The target is competence protein ComFB from the Terrabacteria group, possibly a single domain of it: MSGIKLINVTEEIVKGLVSFLLHGVEYQTFCHCEQCEMDVNAIVLNVLPARYVTSDETRDAVFKQMSTPEYLEEINKQIIRALHIVKQYPKHL

The starting binder is a nanobody, numbered sequentially along its chain: QLQLVESGGGLVQAGGSMRLSCAASRNTNFFENGWHRQAPGKQRELVAKIFIELTMYADSVKGRFTISRDNTKNTVYLQMNSLKVEDTAVYYCAATDTSTGKEYWGQGTQVTVSS

In silico complex, binder last:
């Protein structure tokens, strides 16, 4: 129980990249509220395949395997698309 | 749960170089790692951050500072070149768990740049 955890590695990569990019200097004018960031995460994750694992060892291995420049570039394209969508339709005001 | 320890600070002459180290008590591969600094009487500011192999820098340090990571040693580095008096500050390393958003901070290391 306490040692078993269902982990979606795709979600971890995407949430990390979204946080990294949104809290960088390029996106200072984009809304940084929790709702807007989570909306970006959701839009991106809905177009990417999930990758579930159940151990820390497998999680580390899969994270390395998936963190290729090509895949990270694809995720970045999806993040830019999601930023446009959330900028047009913010759920907070 | 996660402990971060900075080292490598001290006194350096303007134009000189210094490397800071941030040792983590466990693997931070899934974390965003970063360096922040706080000069006397100023607010803490981001200096550099790294996630996977992606890096970002504050404009004031671009071209002079380099953040890097050694995953086999659970250590993040900040190489500081061409140091200026205005780089004088306490430097803190940080790690953010990307799955929970939880932030971990070191105790800080003083960097003093003399002219």
């Amino acid at each position: 129980m306490s040692g078993i955890k269902l982990i979606n590695v795709t979600e971890e990569i995407v949430k990390g990249l979204v946080s990294f990019l949104l809290h960088g200097v390029e996106y200072q004018t984009f809304c940084h509220c929790e709702q807007c960031e989570m909306d970006v995460n959701a839009i991106v994750l809905n177009v990417l395949p999930a990758r579930y694992v159940t151990s820390d060892e497998t999680r580390d291995a899969v994270f390395k395997q998936m963190s290729t420049p090509e895949y990270l570039e694809e995720i970045n394209k999806q993040i830019i698309r999601a930023l446009h969508i959330v900028k047009q339709y913010p759920k907070h005001l | 749960q996660l402990q971060l320890v900075e080292s490598g600070g001290g006194l350096v002459q303007a134009g000189g170089s210094m490397r800071l180290s941030c040792a983590a008590s466990r693997n931070t591969n899934f974390f965003e790692n970063g360096w922040h600094r706080q000069a006397p009487g100023k607010q803490r500011e981001l200096v550099a951050k790294i996630f996977i192999e992606l890096t970002m820098y504050a404009d004031s340090v671009k071209g002079r500072f380099t953040i890097s990571r050694d995953n086999t040693k659970n250590t993040v580095y900040l190489q500081m070149n061409s140091l200026k008096v205005e780089d004088t500050a306490v430097y803190y390393c940080a790690a953010t768990d990307t799955s929970t958003g939880k932030e971990y901070w070191g105790q800080g290391t003083q960097v003093t740049v003399s002219s």

Every structure and outcome described here is a computational prediction, and none comes from a binding experiment.

The first trial changes two binder residues, phenylalanine 30 to tyrosine in CDR1 and phenylalanine 51 to aspartate in CDR2, and the pair is predicted to be very harmful. In the starting design, Phe30 rests against the target's Arg59, Asp60 and Phe63, while Phe51 lies on target residues Gly16, Leu17, Phe20 and Phe63. The variant has no reliably modelled position on the target. Putting a charge on the greasy patch under Phe51 is a plausible cause, though the two mutations cannot be separated. The starting design remains the parent sequence, the best so far and the base for the next trial.

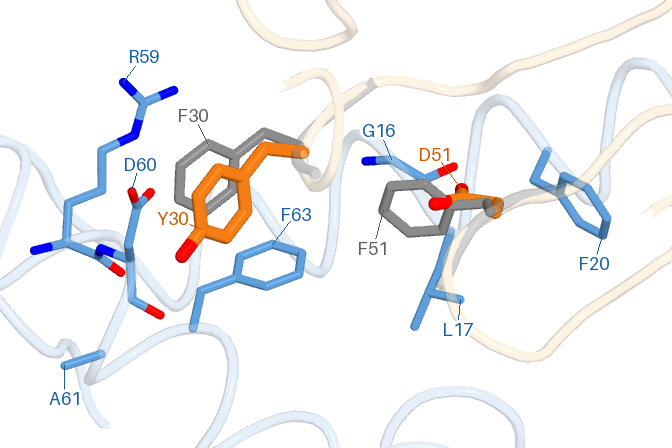
Phenylalanine 30 to tyrosine and phenylalanine 51 to aspartate, overlaid on the parent's pose, with old side chains gray, new ones orange and target residues, including Phe20, Arg59 and Phe63, blue. Only one of the repeated predictions is pictured each time, with dashes for its possible hydrogen bonds; the text follows the consensus of the predictions, so the two can differ.

Trial 2 changes the binder's leucine 54 to tyrosine, in CDR2, and ranks far worse. Leu54 leans on the target's Phe20, and with tyrosine there the binder can no longer be placed with confidence. A rigid ring with a polar tip may be a poor substitute for a compact, branched hydrocarbon.

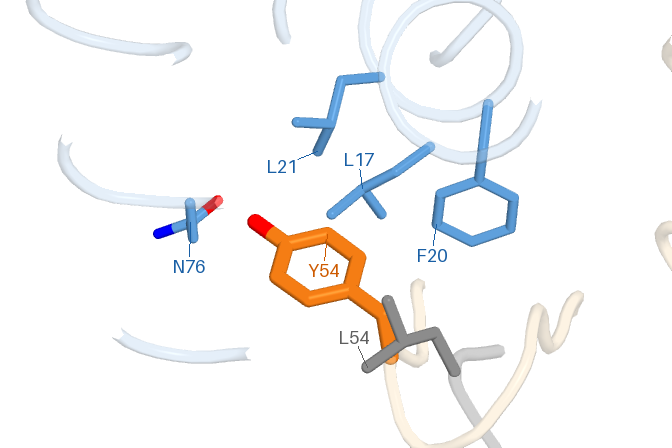
Leucine 54 to tyrosine, with target residues Leu17, Phe20, Leu21 and Asn76.

In trial 3, the CDR2 mutation tyrosine 57 to arginine is expected to hurt badly. Tyr57 has no consistent contact with the target, yet replacing it leaves the binding orientation uncertain. The contacts do not explain this, although the tyrosine might help support the nanobody's own loop.

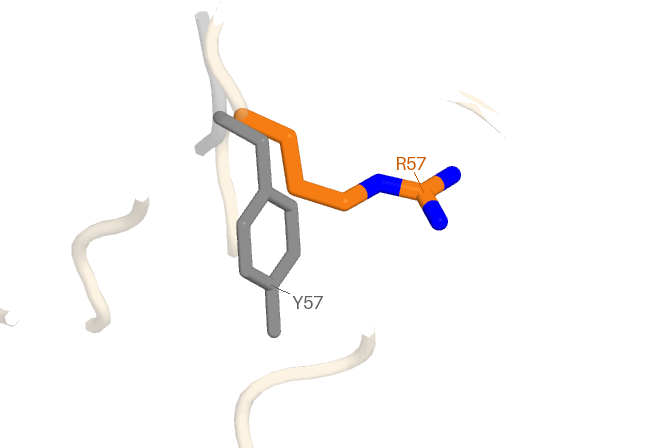
Tyrosine 57 to arginine, with no target residue near enough to be drawn.

Trial 4 turns the binder's leucine 54 to alanine, which is predicted to destabilize the complex greatly. Alanine lacks the carbons with which leucine reaches the target's Phe20, and no convincing bound arrangement emerges. Since both a larger and a smaller residue fare poorly, this position seems to depend on a close match of size and shape.

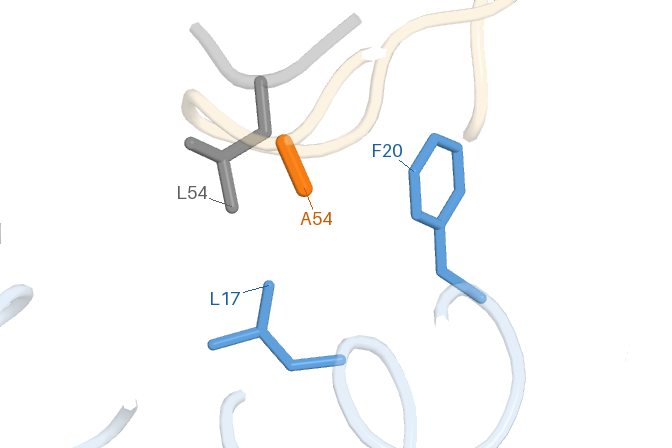
Leucine 54 to alanine, beside the target's Leu17 and Phe20.

Trial 5, glutamate 32 to serine in CDR1, is predicted to be harmless but no real gain, so the parent sequence stays as it is. Glu32 lies against the target's Phe20, whereas the shorter serine keeps no lasting contact. Apparently glutamate contributes little overall, perhaps because the cost of holding a charge beside an aromatic ring cancels the benefit of touching it.

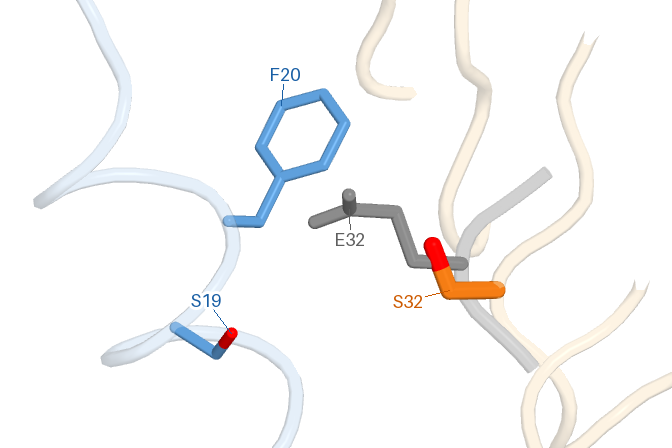
Glutamate 32 to serine, near the target's Ser19 and Phe20.

Trial 6 pairs asparagine 29 to tryptophan with phenylalanine 30 to tryptophan, both in CDR1, and the result is computed to be strongly unfavorable. In the parent sequence, Asn29 only grazes the target's Phe63, while Phe30 sits against that ring and the target's Arg59 and Asp60. The variant yields no dependable model of the complex. Adjacent tryptophans may be more bulk than this loop can present to the helix, but either could be responsible alone.

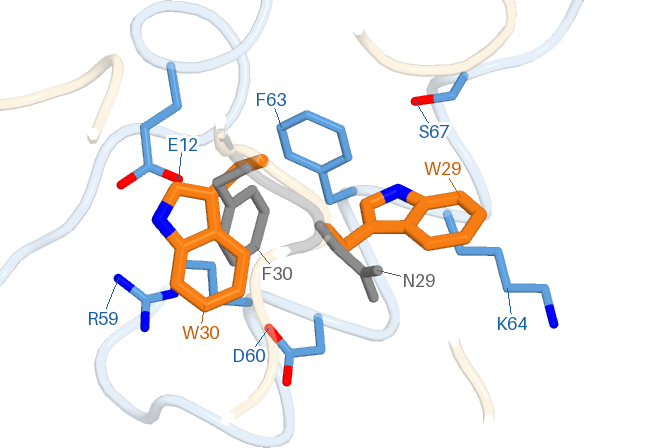
Asparagine 29 and phenylalanine 30 each changed to tryptophan, with target residues including Arg59, Asp60, Phe63 and Lys64.

In trial 7, the binder takes phenylalanine 30 to aspartate and methionine 56 to tryptophan, and it ranks far worse. Met56, in CDR2, normally lies across the target's Phe20, Leu21 and Gly24. The new contacts are too uncertain to read, but chemistry casts suspicion on both mutations. Asp30 trades an aromatic ring for a negative charge near the target's Asp60, and tryptophan is much less able than methionine to mold itself to a surface.

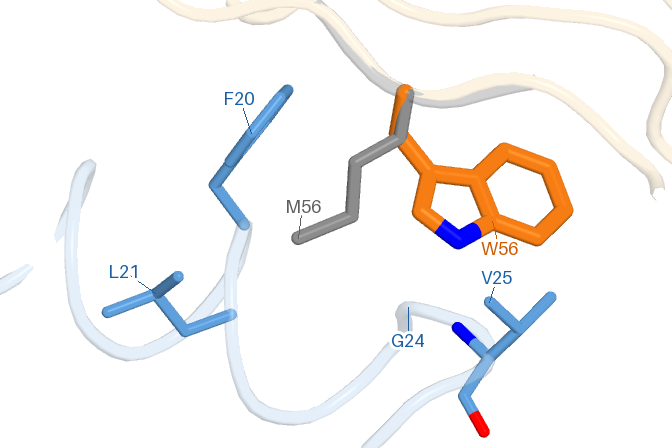
Methionine 56 to tryptophan, overlaid on the parent's pose, with target residues Phe20, Leu21, Gly24 and Val25.

Trial 8 combines phenylalanine 51 to isoleucine with methionine 56 to threonine, and these CDR2 mutations are expected to hurt a great deal. Both original side chains touch the target's Phe20, and without them the model settles on no trustworthy placement. The replacements are shorter and branch close to the backbone, so they may leave the hydrophobic patch poorly covered. Their separate effects are unknown.

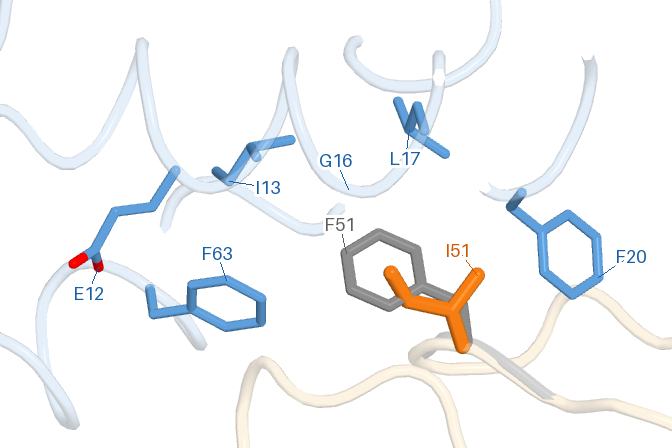
Phenylalanine 51 to isoleucine, overlaid on the parent's pose, with target residues including Gly16, Leu17, Phe20 and Phe63.

Trial 9 changes the binder's glutamate 32 to isoleucine and is predicted to stabilize the complex. Like glutamate, isoleucine touches the target's Phe20, but its side chain is entirely nonpolar. Serine removes the charge and loses the contact, for no net change, so the benefit here probably comes from keeping the contact and making it hydrophobic. Ile32 joins the parent sequence.

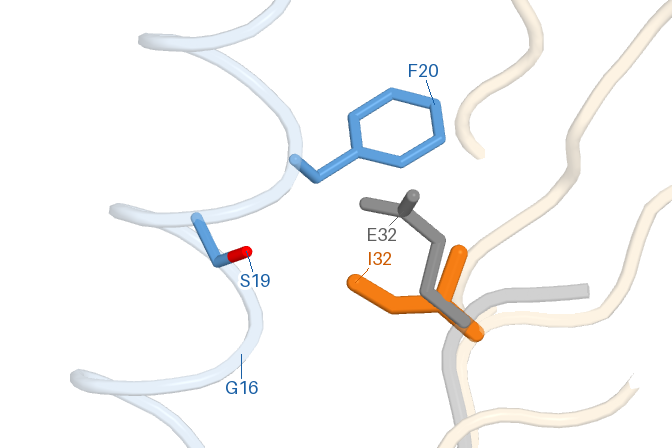
Glutamate 32 to isoleucine, with the target's Gly16, Ser19 and Phe20.

In trial 10, threonine 98 to alanine in CDR3 is predicted to be helpful. Thr98 sits against the target's Gly16, while Ala98 meets the neighboring Lys15. A small methyl group may let the loop settle more comfortably on this helix, with no hydroxyl to satisfy, though the shift in contact does not establish the reason. Ala98 is carried forward along with Ile32.

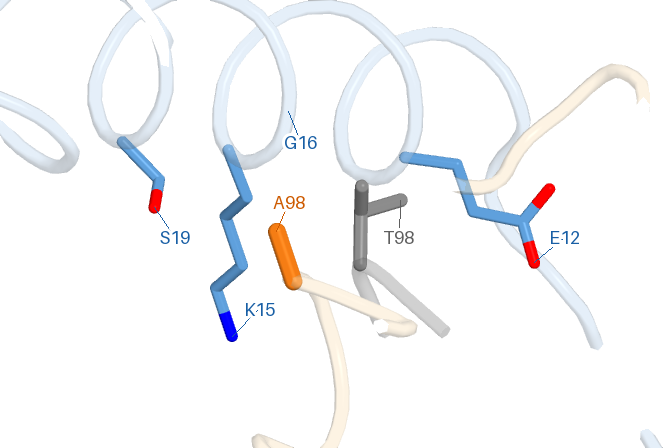
Threonine 98 to alanine, with target residues Glu12, Lys15, Gly16 and Ser19.

Trial 11 changes asparagine 27 to phenylalanine in CDR1 and leucine 54 to methionine in CDR2, and it ranks worse than the updated parent sequence. Asn27 forms a hydrogen bond with the target's Asp60, which phenylalanine can only rest against. Met54 keeps the contact with target Phe20 and reaches Leu17 as well, while the binder's Ile32 loses a contact it has in the parent with target Ser19. The missing hydrogen bond may outweigh the added packing, but neither mutation is tested alone.

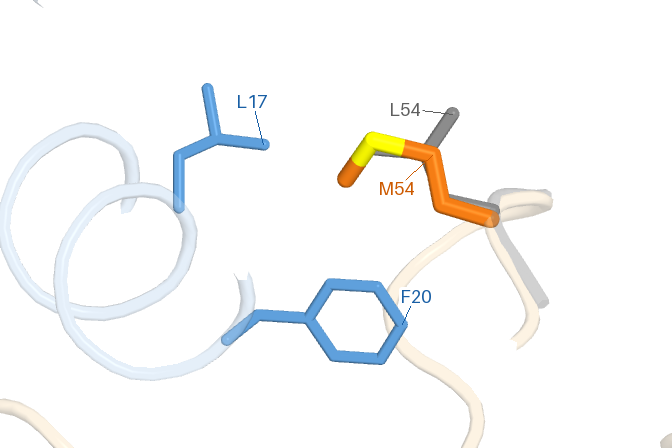
Leucine 54 to methionine, beside the target's Leu17 and Phe20.

Trial 12 brings asparagine 29 to arginine and asparagine 33 to methionine into CDR1, and the pair is computed to be roughly neutral. Where Asn29 merely brushes the target's Phe63, Arg29 lies along target residues Asp60, Phe63 and Lys64 and forms a salt bridge with Asp60. Binder position 33 has no regular contact before or after. Surface salt bridges often gain little once the loss of water and side chain freedom is paid for, though the mutations might also offset each other. Neither is kept.

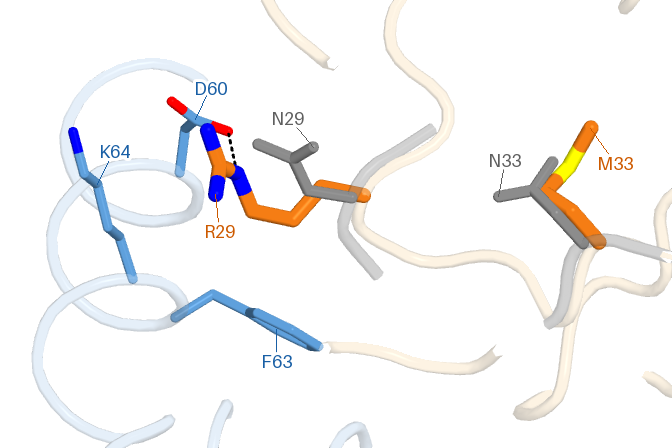
Asparagine 29 to arginine and asparagine 33 to methionine, with the target's Asp60, Phe63 and Lys64.

In trial 13, the binder mutations phenylalanine 30 to valine and isoleucine 52 to valine are predicted to be very harmful. The parent's Phe30 contacts the target's Arg59 and Phe63, but Val30 hardly reaches Arg59. In CDR2, Ile52 touches the target's Phe63, Ser67 and Leu72, and Val52 lets go of Phe63. The whole binder shifts, and its Ile32 comes away from target Ser19 and Phe20. Trimming both side chains around Phe63 seems to remove support that the wider interface relies on.

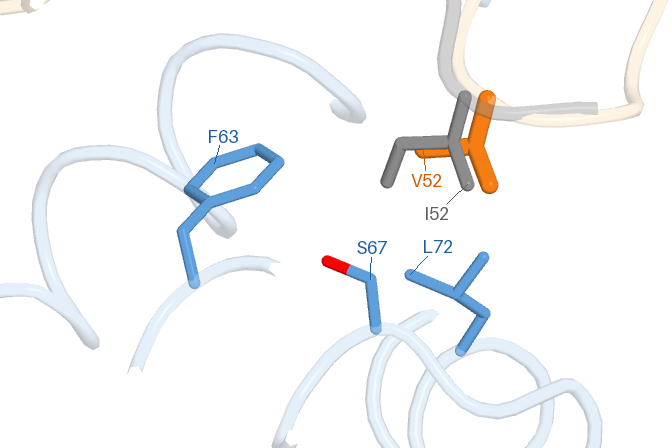
Isoleucine 52 to valine, with target residues Phe63, Ser67 and Leu72.

Trial 14 changes the binder's asparagine 29 to leucine and leucine 54 to phenylalanine, a combination expected to hurt. Locally, contacts grow: Leu29 meets the target's Asp60 and Phe63, and Phe54 extends beyond target Phe20 to Leu17, Leu72 and Asn76. The binder's Phe30 also picks up target Glu12. However, its Phe51 loses target Phe63 and its Ile52 loses target Ser67. The new packing may come at the expense of more valuable contacts in CDR2.

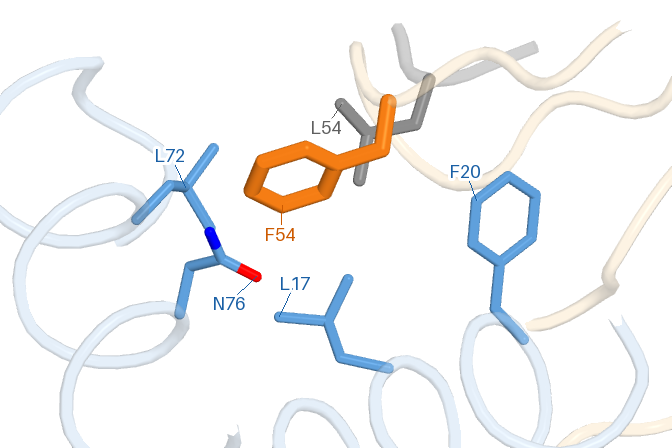
Leucine 54 to phenylalanine, with the target's Leu17, Phe20, Leu72 and Asn76.

Trial 15 joins phenylalanine 30 to valine with isoleucine 32 to methionine, both in CDR1, and is computed to be unfavorable. This time Val30 still reaches the target's Arg59 and Phe63, though it offers less surface than a ring. Met32 holds on to target Phe20 but not Ser19. The setback is smaller than in trial 13, which shares Val30, hinting that shortening Ile52 carries a cost of its own.

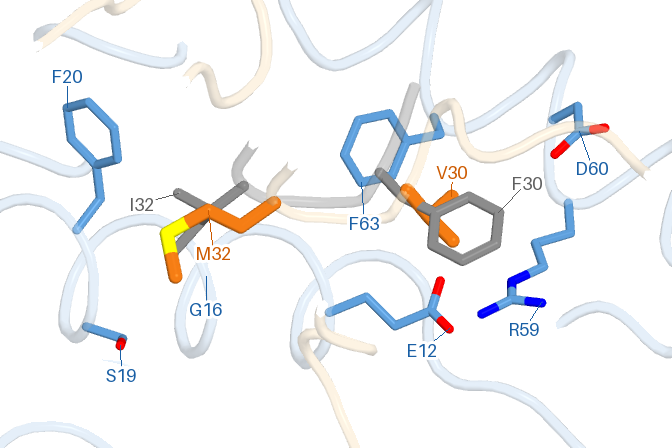
Phenylalanine 30 to valine and isoleucine 32 to methionine, with target residues including Ser19, Phe20, Arg59 and Phe63.

Trial 16 changes asparagine 29 to serine and phenylalanine 30 to histidine in CDR1, and the variant ranks better. Ser29 stays at the fringe, just skimming the target's Asp60 and Phe63. His30 preserves the packing against target Arg59 and Phe63 and adds a hydrogen bond to Arg59. A compact ring with polar nitrogens plausibly suits this partly charged, partly aromatic surface, although serine may share the credit. Both mutations enter the parent sequence.

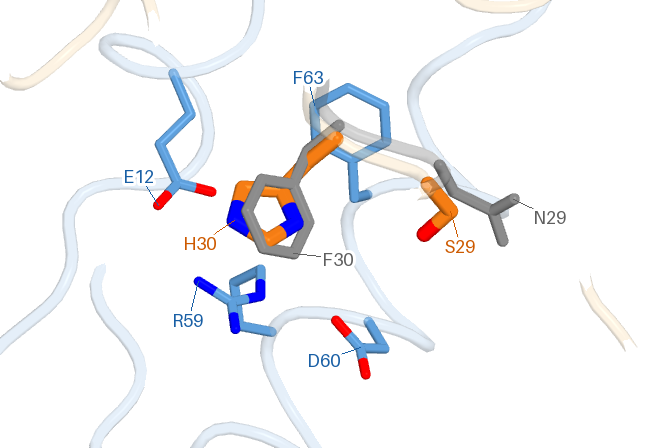
Asparagine 29 to serine and phenylalanine 30 to histidine, with the target's Glu12, Arg59, Asp60 and Phe63.

In trial 17, changing the binder's isoleucine 52 to tyrosine is predicted to destabilize the complex severely. Tyr52 retains the target's Ser67 and Leu72, reaches Ile13 and Leu17, and forms hydrogen bonds with the target backbone at Met66 and Thr68. It gives up isoleucine's contact with target Phe63, as valine does in trial 13. That contact may matter more than the additions, or the large ring may fit only with strain.

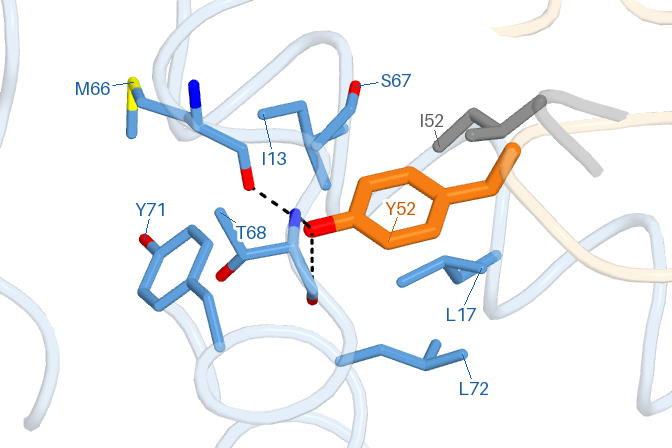
Isoleucine 52 to tyrosine, with target residues including Ile13, Leu17, Met66, Ser67, Thr68 and Leu72.

Trial 18 takes the binder's histidine 30 to tryptophan and ranks far worse. Trp30 rests on the target's Arg59, Asp60 and Phe63 but lacks the hydrogen bond to Arg59, and in CDR3 the binder's Ser99 loses its contact with target Glu12. This single mutation suggests that ring size and the placement of polar atoms count for more here than sheer aromatic surface. His30 stays.

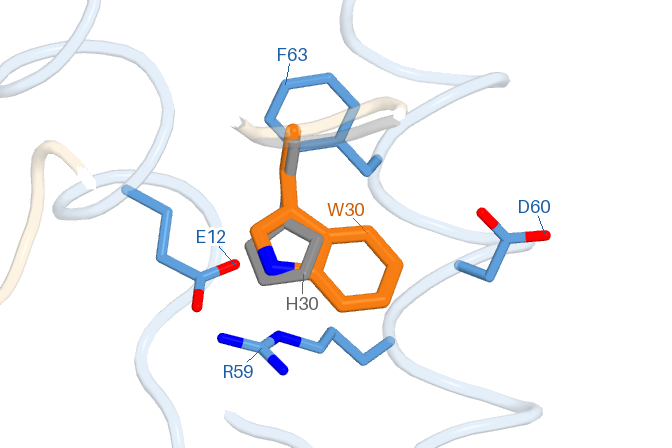
Histidine 30 to tryptophan, with the target's Glu12, Arg59, Asp60 and Phe63.

The best design overall comes from trial 16 and ranks far better than the start. It carries asparagine 29 to serine, phenylalanine 30 to histidine, glutamate 32 to isoleucine and threonine 98 to alanine.

Its sequence is: QLQLVESGGGLVQAGGSMRLSCAASRNTSHFINGWHRQAPGKQRELVAKIFIELTMYADSVKGRFTISRDNTKNTVYLQMNSLKVEDTAVYYCAATDASTGKEYWGQGTQVTVSS

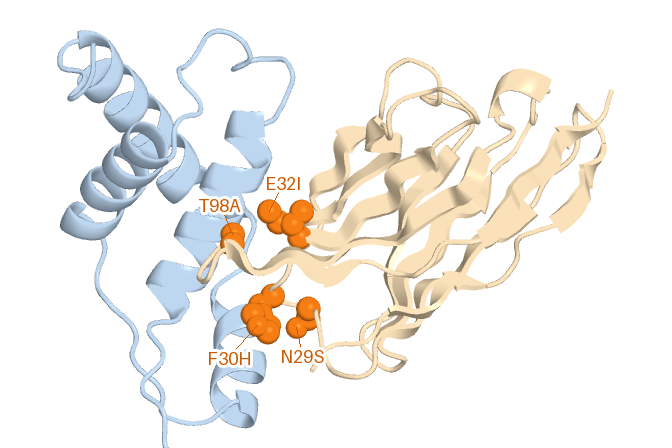
The whole final complex, with the target pale blue, the binder pale orange and the side chains that differ from the start as orange spheres.

Against ComFB, the predictions favor a closely fitted hydrophobic surface around the target's Phe20 and Phe63. The binder's aromatic Phe51 touches both rings, Ile52 covers the target's Phe63, Ser67 and Leu72, and Leu54 and Met56 gather around Phe20. The binder's Lys49 also lies against Phe20 and forms a hydrogen bond with its backbone. At binder position 32, a branched nonpolar side chain is preferred to glutamate or serine, with isoleucine resting on target Gly16, Ser19 and Phe20 in the final model.

Around that core, the predictions favor modest side chains and well-placed hydrogen bonds: binder Asn27 to target Asp60, binder His30 to target Arg59, and the backbone of binder Ser99 to target Lys15. A small alanine suits binder position 98, and the compact polar ring at 30 does well alongside serine at 29.

They disfavor tryptophan at binder position 30, tyrosine at 52, and either tyrosine or alanine at 54. Every variant that replaces Phe51 or Met56 also ranks far worse, though always with a second mutation, and Tyr57 is best kept despite having no steady target contact. Extra contacts alone are a poor guide, since several variants that add them while disturbing existing ones are predicted to bind less well.